User: How can a small helical protein grip a loop-rich surface where nonpolar side chains and exposed backbone lie among charges of both signs? The target is a clostridial L-rhamnose mutarotase, possibly one domain of it, and the binder has 65 residues.

Target: MERVAFRLKLRPGKKEEYKKMHDEIWPEMLAVLAEAKISNYTIWCSGDDLFGYYEVPDRNHSNRVLASSPVIARWNEVMANIYYPDIDPETGTVREMELMFKYNLTE

Starting binder: SKEEEIEEELKELFMRHRNVMRFLEKEIKTSEEDGDPPEEIEHLKQNRAEVMQHFRRRLAAILAQ

Co-folded model of the target and the binder:
């Protein structure tokens, strides 16, 4: 299982709108997450900083699904006035954070 | 064939580039119109520059095949 983390910045005053969009997330968006095989997806907020985490069996597959999805493109258009994007040129999707520590009880 | 593989790589490159650039250009325009903090606008512009530089490098690499 591969692990992905990312950080994004909210536009000023948009935290509640961001939360509402996710509480009322489009069923089409849930279908895209399933197609990408994304699991254990959480998004956290501190001040204007957003931190996301999810797991996938294959990051190349998930990035291809996300980068080519017309549903994601529509979602991004709606979300454009809520947060600032940070695009990885190699994948066309959100820039990922570097993994700095992992702990496994069975290792 | 090699020509078909090059054509497919180019198609994918241009489609992704168009989508990302459209998104980033809209974000920059919105931020400038709203008078957002200069550092946020600068970060968006740097991201646009990175995407453009990647496109140019990928295009050159594909055509050199």
């Amino acid at each position: 299982m591969e692990r992905v983390a990312f950080r994004l910045k909210l536009r000023p005053g948009k935290k509640e709108e961001y939360k509402k969009m996710h509480d009322e997330i489009w069923p089409e968006m849930l279908a895209v997450l399933a197609e990408a095989k994304i699991s254990n997806y959480t998004i956290w907020c501190s001040g204007d900083d957003l931190f996301g985490y999810y797991e996938v069996p294959d990051r190349n597959h998930s990035n291809r699904v996300l980068a080519s999805s017309p549903v994601i493109a529509r979602w991004n258009e709606v979300m454009a006035n809520i947060y600032y994007p940070d695009i990885d040129p190699e994948t066309g999707t959100v820039r990922e954070m570097e993994l700095m520590f992992k702990y496994n009880l069975t290792e | 064939s090699k020509e078909e593989e090059i054509e497919e790589e180019l198609k994918e490159l241009f489609m992704r580039h168009r989508n990302v650039m459209r998104f980033l250009e809209k974000e920059i325009k919105t931020s400038e119109e709203d008078g957002d903090p200069p550092e946020e606008i600068e970060h968006l512009k740097q991201n646009r520059a990175e995407v453009m530089q990647h496109f140019r490098r990928r295009l050159a690499a594909i055509l050199a095949q």

Reply: It has to cover nonpolar surface without leaving polar groups buried and unpaired. Every verdict on binding here comes from scoring the interface of a predicted structure, so structures and outcomes alike are computed, not measured. Each variant carries one edit to the parent, the best binder so far, and replaces it only by scoring above it.

User: What does R16->E do in the binder's first helix?

Reply: R16 hydrogen-bonds to the backbone of target E90 and rests against T91. The variant scores below the parent. Glutamate finds no lasting contact, perhaps because target E90 repels it.

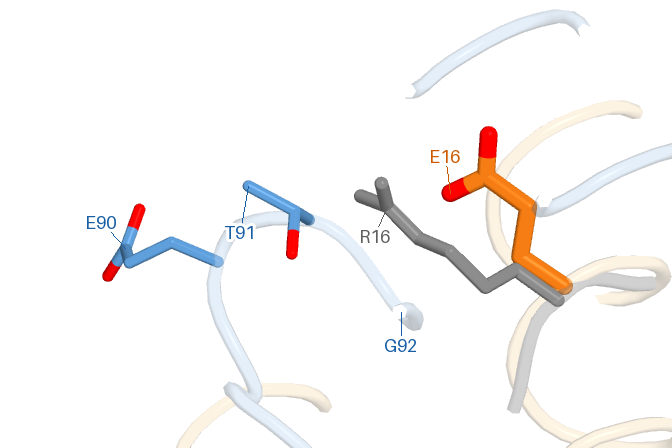
R16->E near target E90, T91 and G92, with the old side chain gray, the new one orange and target residues blue. The close-ups each come from a single predicted structure, whose polar contacts are dashed; the text goes by what most predictions agree on, which may be fewer bonds.

User: And V51->G, in the second helix?

Reply: V51 only grazes target P89. Predicted binding is about unchanged. Glycine grazes P89 too, and although several contacts shift elsewhere, the valine side chain seems to contribute little.

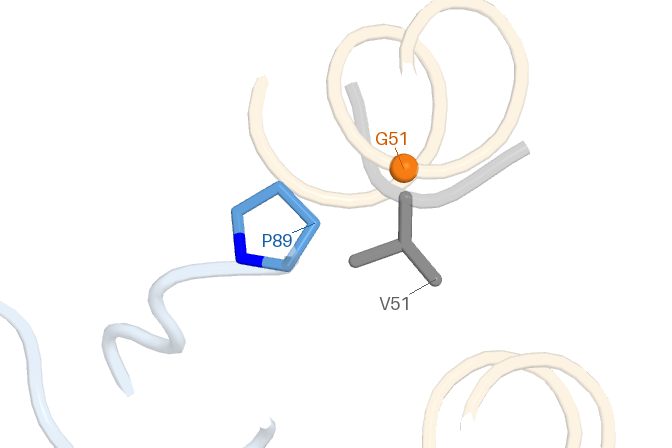
V51->G beside target P89.

User: What about R22->H?

Reply: R22, in the first helix, forms a salt bridge with target E77. The calculation has no real preference. Histidine hardly reaches E77, which suggests that the bridge is dispensable.

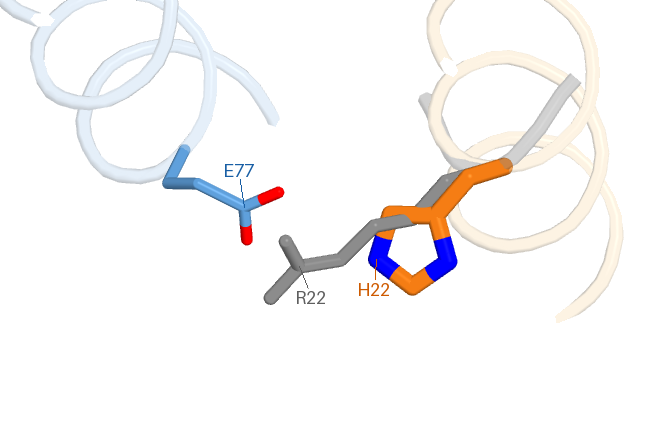
R22->H beside target E77.

User: How does N47->P fare?

Reply: From the second helix, N47 lies against target D86 and I87 and hydrogen-bonds to the I87 backbone. The edit is strongly disfavored by the calculation. No reliable bound arrangement emerges. Proline cannot donate a hydrogen bond and may also distort the helix.

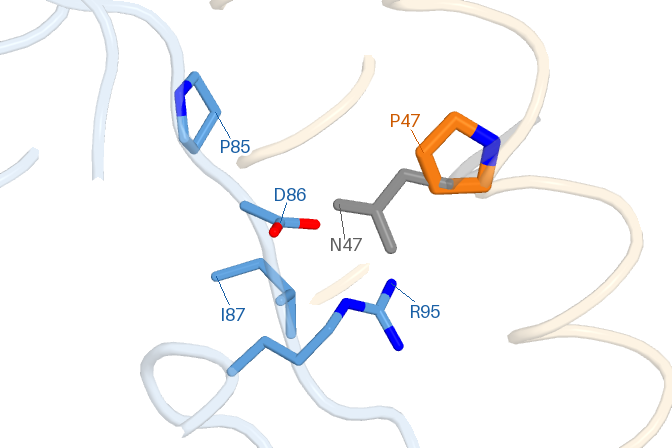
N47->P, laid onto the parent's pose, with target P85, D86, I87 and R95.

User: What happens with R16->M?

Reply: The parent's arginine meets the target's E90 backbone and T91. This variant scores about level with it. Methionine settles against target G92 instead. A positive charge thus seems unnecessary, and glutamate probably suffers from its own charge rather than from the loss of arginine.

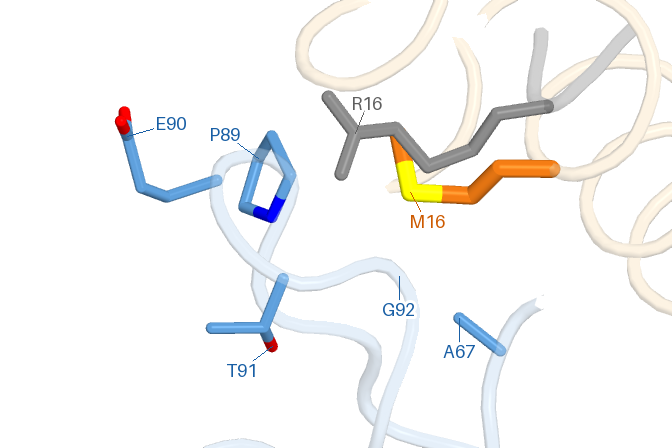
R16->M among target A67, P89, E90, T91 and G92.

User: And V51->F?

Reply: Valine makes only glancing contact with target P89. The edit is predicted to weaken binding. The ring does reach target I87, D88 and P89, but binder N47 loses contact with target D86. Since glycine is tolerated here, the added bulk may disturb the neighboring fit.

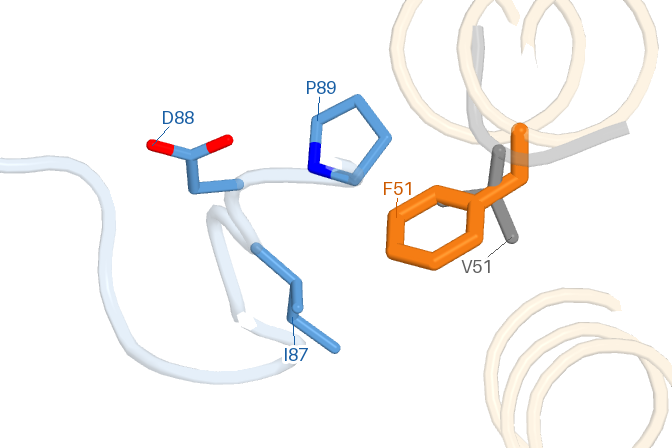
V51->F with target I87, D88 and P89.

User: What does E50->K do?

Reply: E50, in the second helix, makes a salt bridge with target R95. The variant scores far below the parent. It cannot be placed on the target with confidence, plausibly because lysine brings a positive charge up to that arginine.

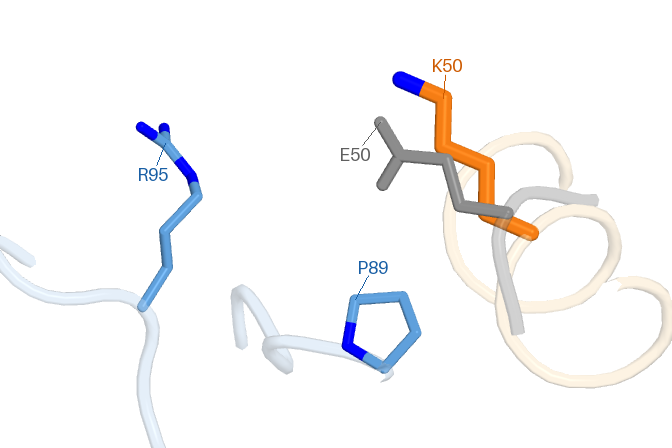
E50->K near target P89 and R95.

User: How about D36->E, in the binder's loop?

Reply: D36 forms a salt bridge with target R11 and both hydrogen-bonds to and leans on Y84. The calculation disfavors the edit heavily. Glutamate keeps all those interactions, while binder F23 gains target A80 and binder R16 loses target T91. The contacts don't explain so large a drop, though the extra methylene might strain the loop.

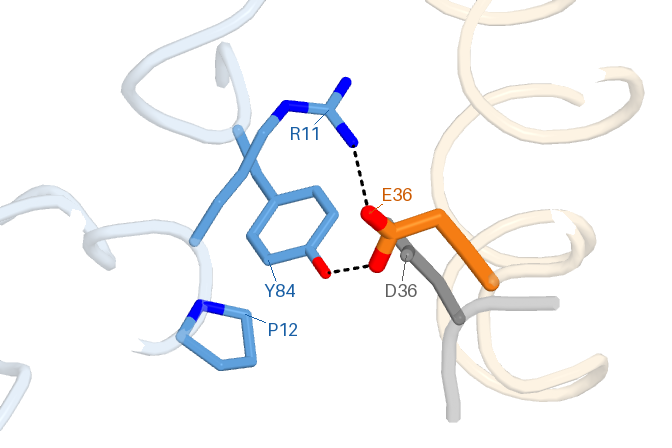
D36->E with target R11, P12 and Y84.

User: What about N47->I?

Reply: Asparagine touches target D86 and I87 and bonds to the latter's backbone. Binding is predicted to weaken greatly. The modelled placement is uncertain. Isoleucine fits a helix better than proline does, so the missing side-chain hydrogen bond looks like the shared problem.

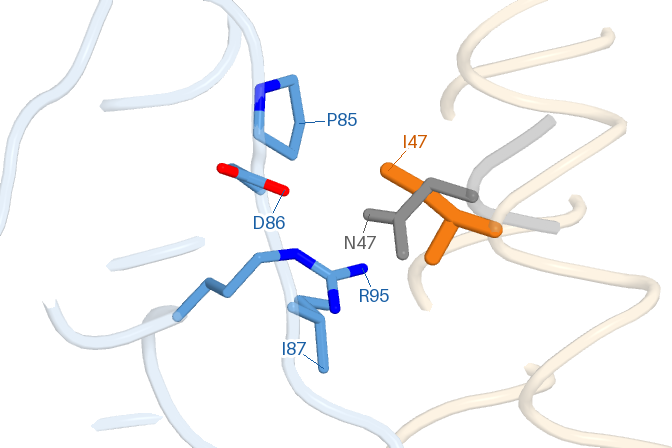
N47->I near target P85, D86, I87 and R95.

User: And T30->I?

Reply: T30, in the first helix, rests against target R11. The variant scores above the parent and takes its place. Isoleucine lies against target A80, whose methyl group probably suits a larger, wholly nonpolar neighbor.

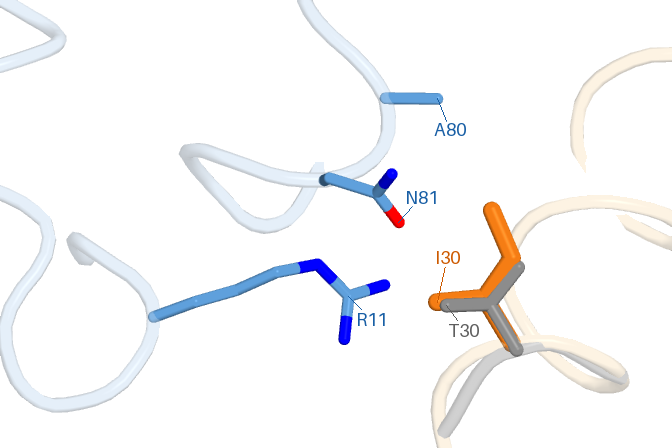
T30->I with target R11, A80 and N81.

User: What does V20->E do to this parent?

Reply: V20, in the first helix, lightly touches target I87 and G92. The edit is strongly disfavored. Glutamate brushes the same residues, and among several shifts elsewhere, binder I30 loses target A80. A likely cost is stripping water from a carboxylate beside nonpolar surface.

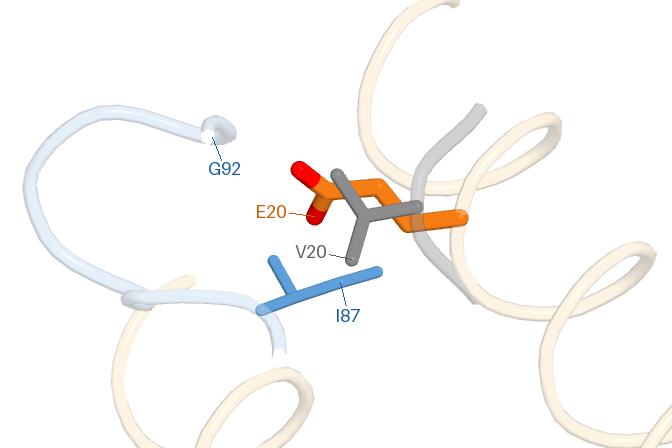
V20->E beside target I87 and G92.

User: How does E50->N compare?

Reply: E50 pairs with target R95. The variant and parent score about alike. Asparagine gives up the bridge and just skims target P89, while binder E12, M15 and R16 gain contacts with target R64, S68 and A67, respectively. Lysine's penalty therefore seems to reflect repulsion more than a lost bridge.

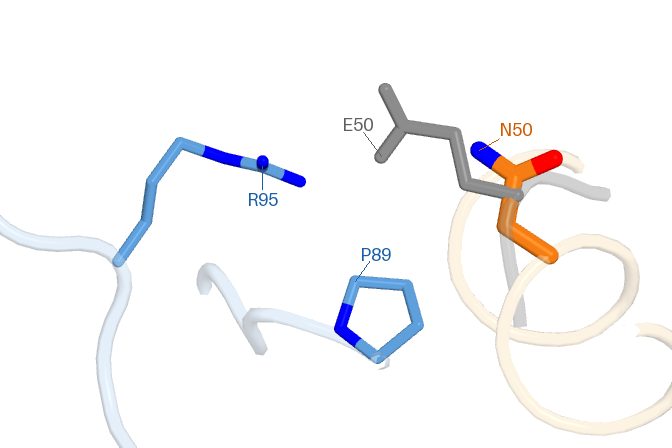
E50->N near target P89 and R95.

User: And N47->F?

Reply: N47 still sits against target D86 and I87, bonded to the I87 backbone. This variant falls far below the parent. No trustworthy complex is predicted. Like proline and isoleucine, phenylalanine lacks the amide, which again points to that hydrogen bond, though bulk may add to the cost.

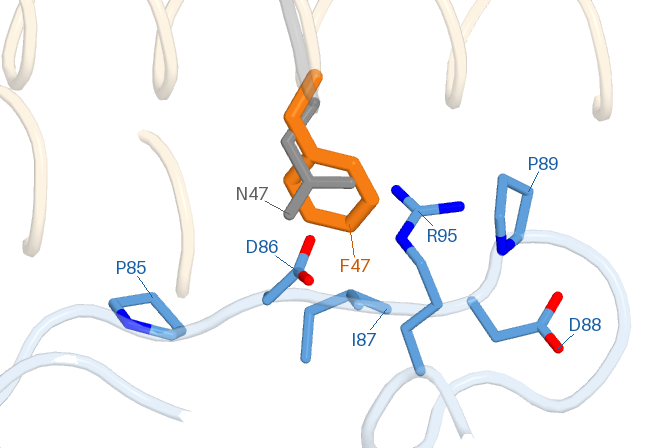
N47->F, laid onto the parent's pose, with target P85 through P89 and R95.

User: What happens with I30->Q?

Reply: I30 covers target A80. The edit is predicted to weaken binding. Glutamine makes only faint contact with target N81, supporting the idea that this position benefits from nonpolar contact with A80.

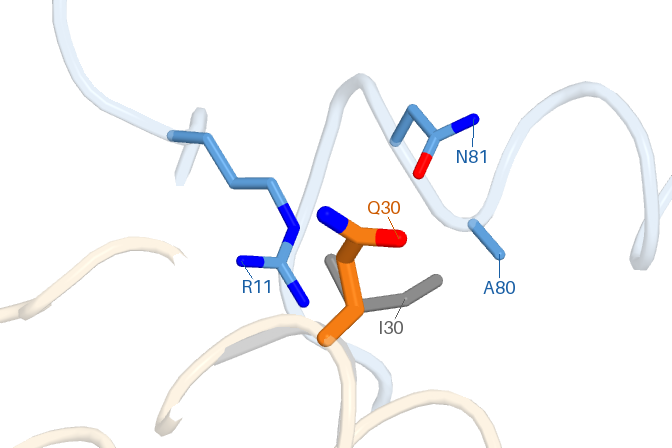
I30->Q with target R11, A80 and N81.

User: How about M15->I?

Reply: M15, in the first helix, has no consistent target contact. The calculation favors this variant, which becomes the parent and retains I30. Isoleucine meets target S68. Binder R16 and N19 also engage target A67, the latter by a hydrogen bond to its backbone, and binder V20 closes on target G92. This stretch of helix may simply seat better.

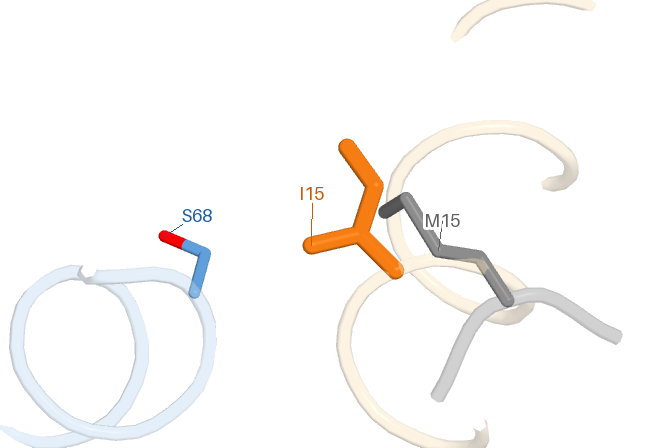
M15->I beside target S68.

User: And H43->R?

Reply: H43, in the second helix, makes no lasting contact with the target. Predicted binding hardly moves. Arginine finds no partner either, which probably explains the indifference, although binder E40 loses a salt bridge with target K9.

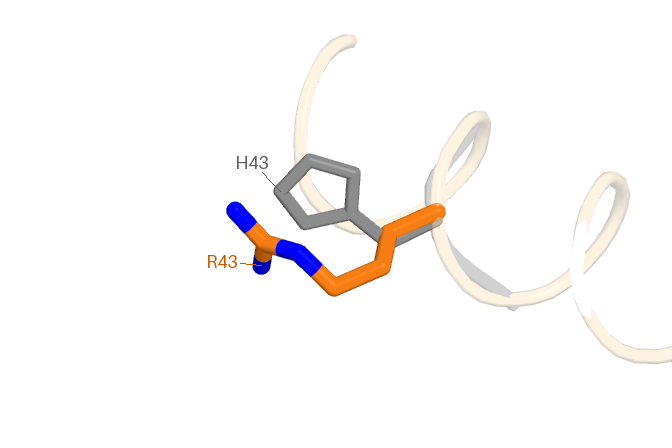
H43->R, with no target residue close enough to be drawn.

User: What does H54->Y do?

Reply: H54, in the second helix, lies against target P89 and E90, hydrogen-bonding to the P89 backbone and to E90. The result is roughly a tie. Tyrosine keeps the packing without those bonds, so a ring covering this loop may be enough.

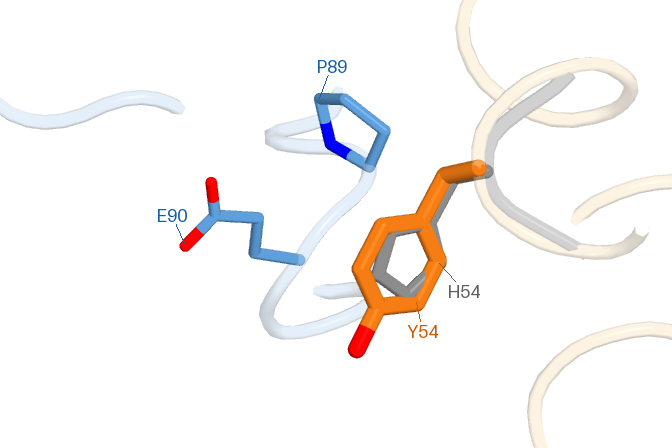
H54->Y with target P89 and E90.

User: How does E27->A fare?

Reply: E27, in the first helix, has a salt bridge and a backbone hydrogen bond with target R11, and touches A80 and P85. The edit is predicted to strengthen binding and is carried forward. Alanine keeps the backbone bond and the P85 contact, and binder F23 gains target Y83. A small side chain may let the surfaces close up without burying a charge, while binder D36 still pairs with target R11.

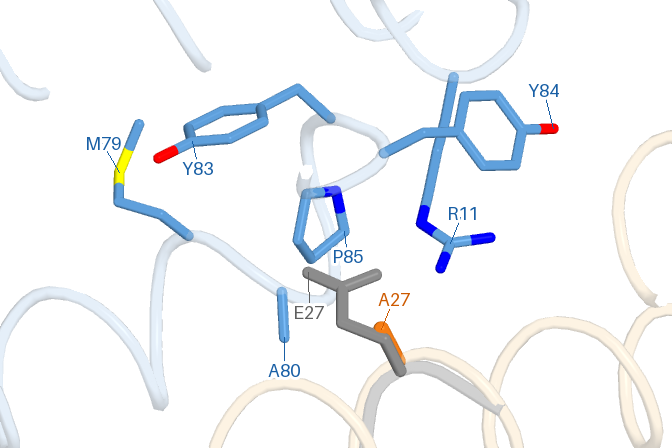
E27->A among target R11, M79, A80, Y83, Y84 and P85.

User: And I15->N?

Reply: I15 rests on target S68. The variant scores about the same, so the parent stays. Asparagine hydrogen-bonds to the S68 backbone, suggesting that either polar or nonpolar contact can serve here.

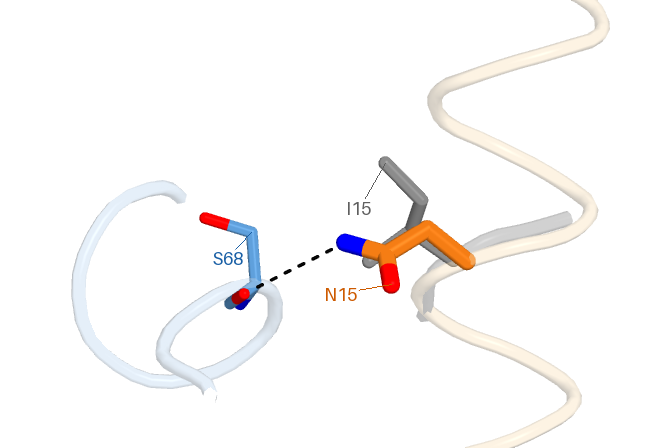
I15->N beside target S68.

User: Which design comes out best overall?

Reply: The one carrying M15->I + E27->A + T30->I scores far above the start, and its interface is confidently predicted.

Final binder: SKEEEIEEELKELFIRHRNVMRFLEKAIKISEEDGDPPEEIEHLKQNRAEVMQHFRRRLAAILAQ

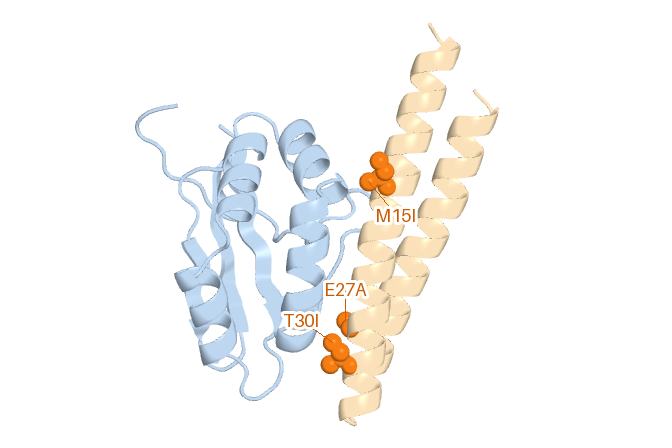
The final complex, with the target pale blue, the binder pale orange and the side chains changed by M15->I + E27->A + T30->I as orange spheres.

User: So what does this target want from a binder?

Reply: The predictions favor a nonpolar face over target A80, P85 and I87. On the binder, that means valine at 20, a small alanine at 27 and isoleucine at 30, around F23 and L24, whose role is inferred from contacts alone. They also favor two specific polar residues on the binder: N47, bonded to the backbone of target I87, and D36, which meets target R11 and Y84 and for which even glutamate is a poor substitute.

Other binder positions allow more freedom. Position 15 does well with isoleucine or asparagine reaching target S68, and 54 accepts histidine or tyrosine. The salt bridges from 22 and 50 appear optional.

The calculation disfavors acids at binder positions 16 and 20, lysine at 50 facing target R95, glutamine at 30, a bulky ring at 51, and every tested replacement for the asparagine at 47.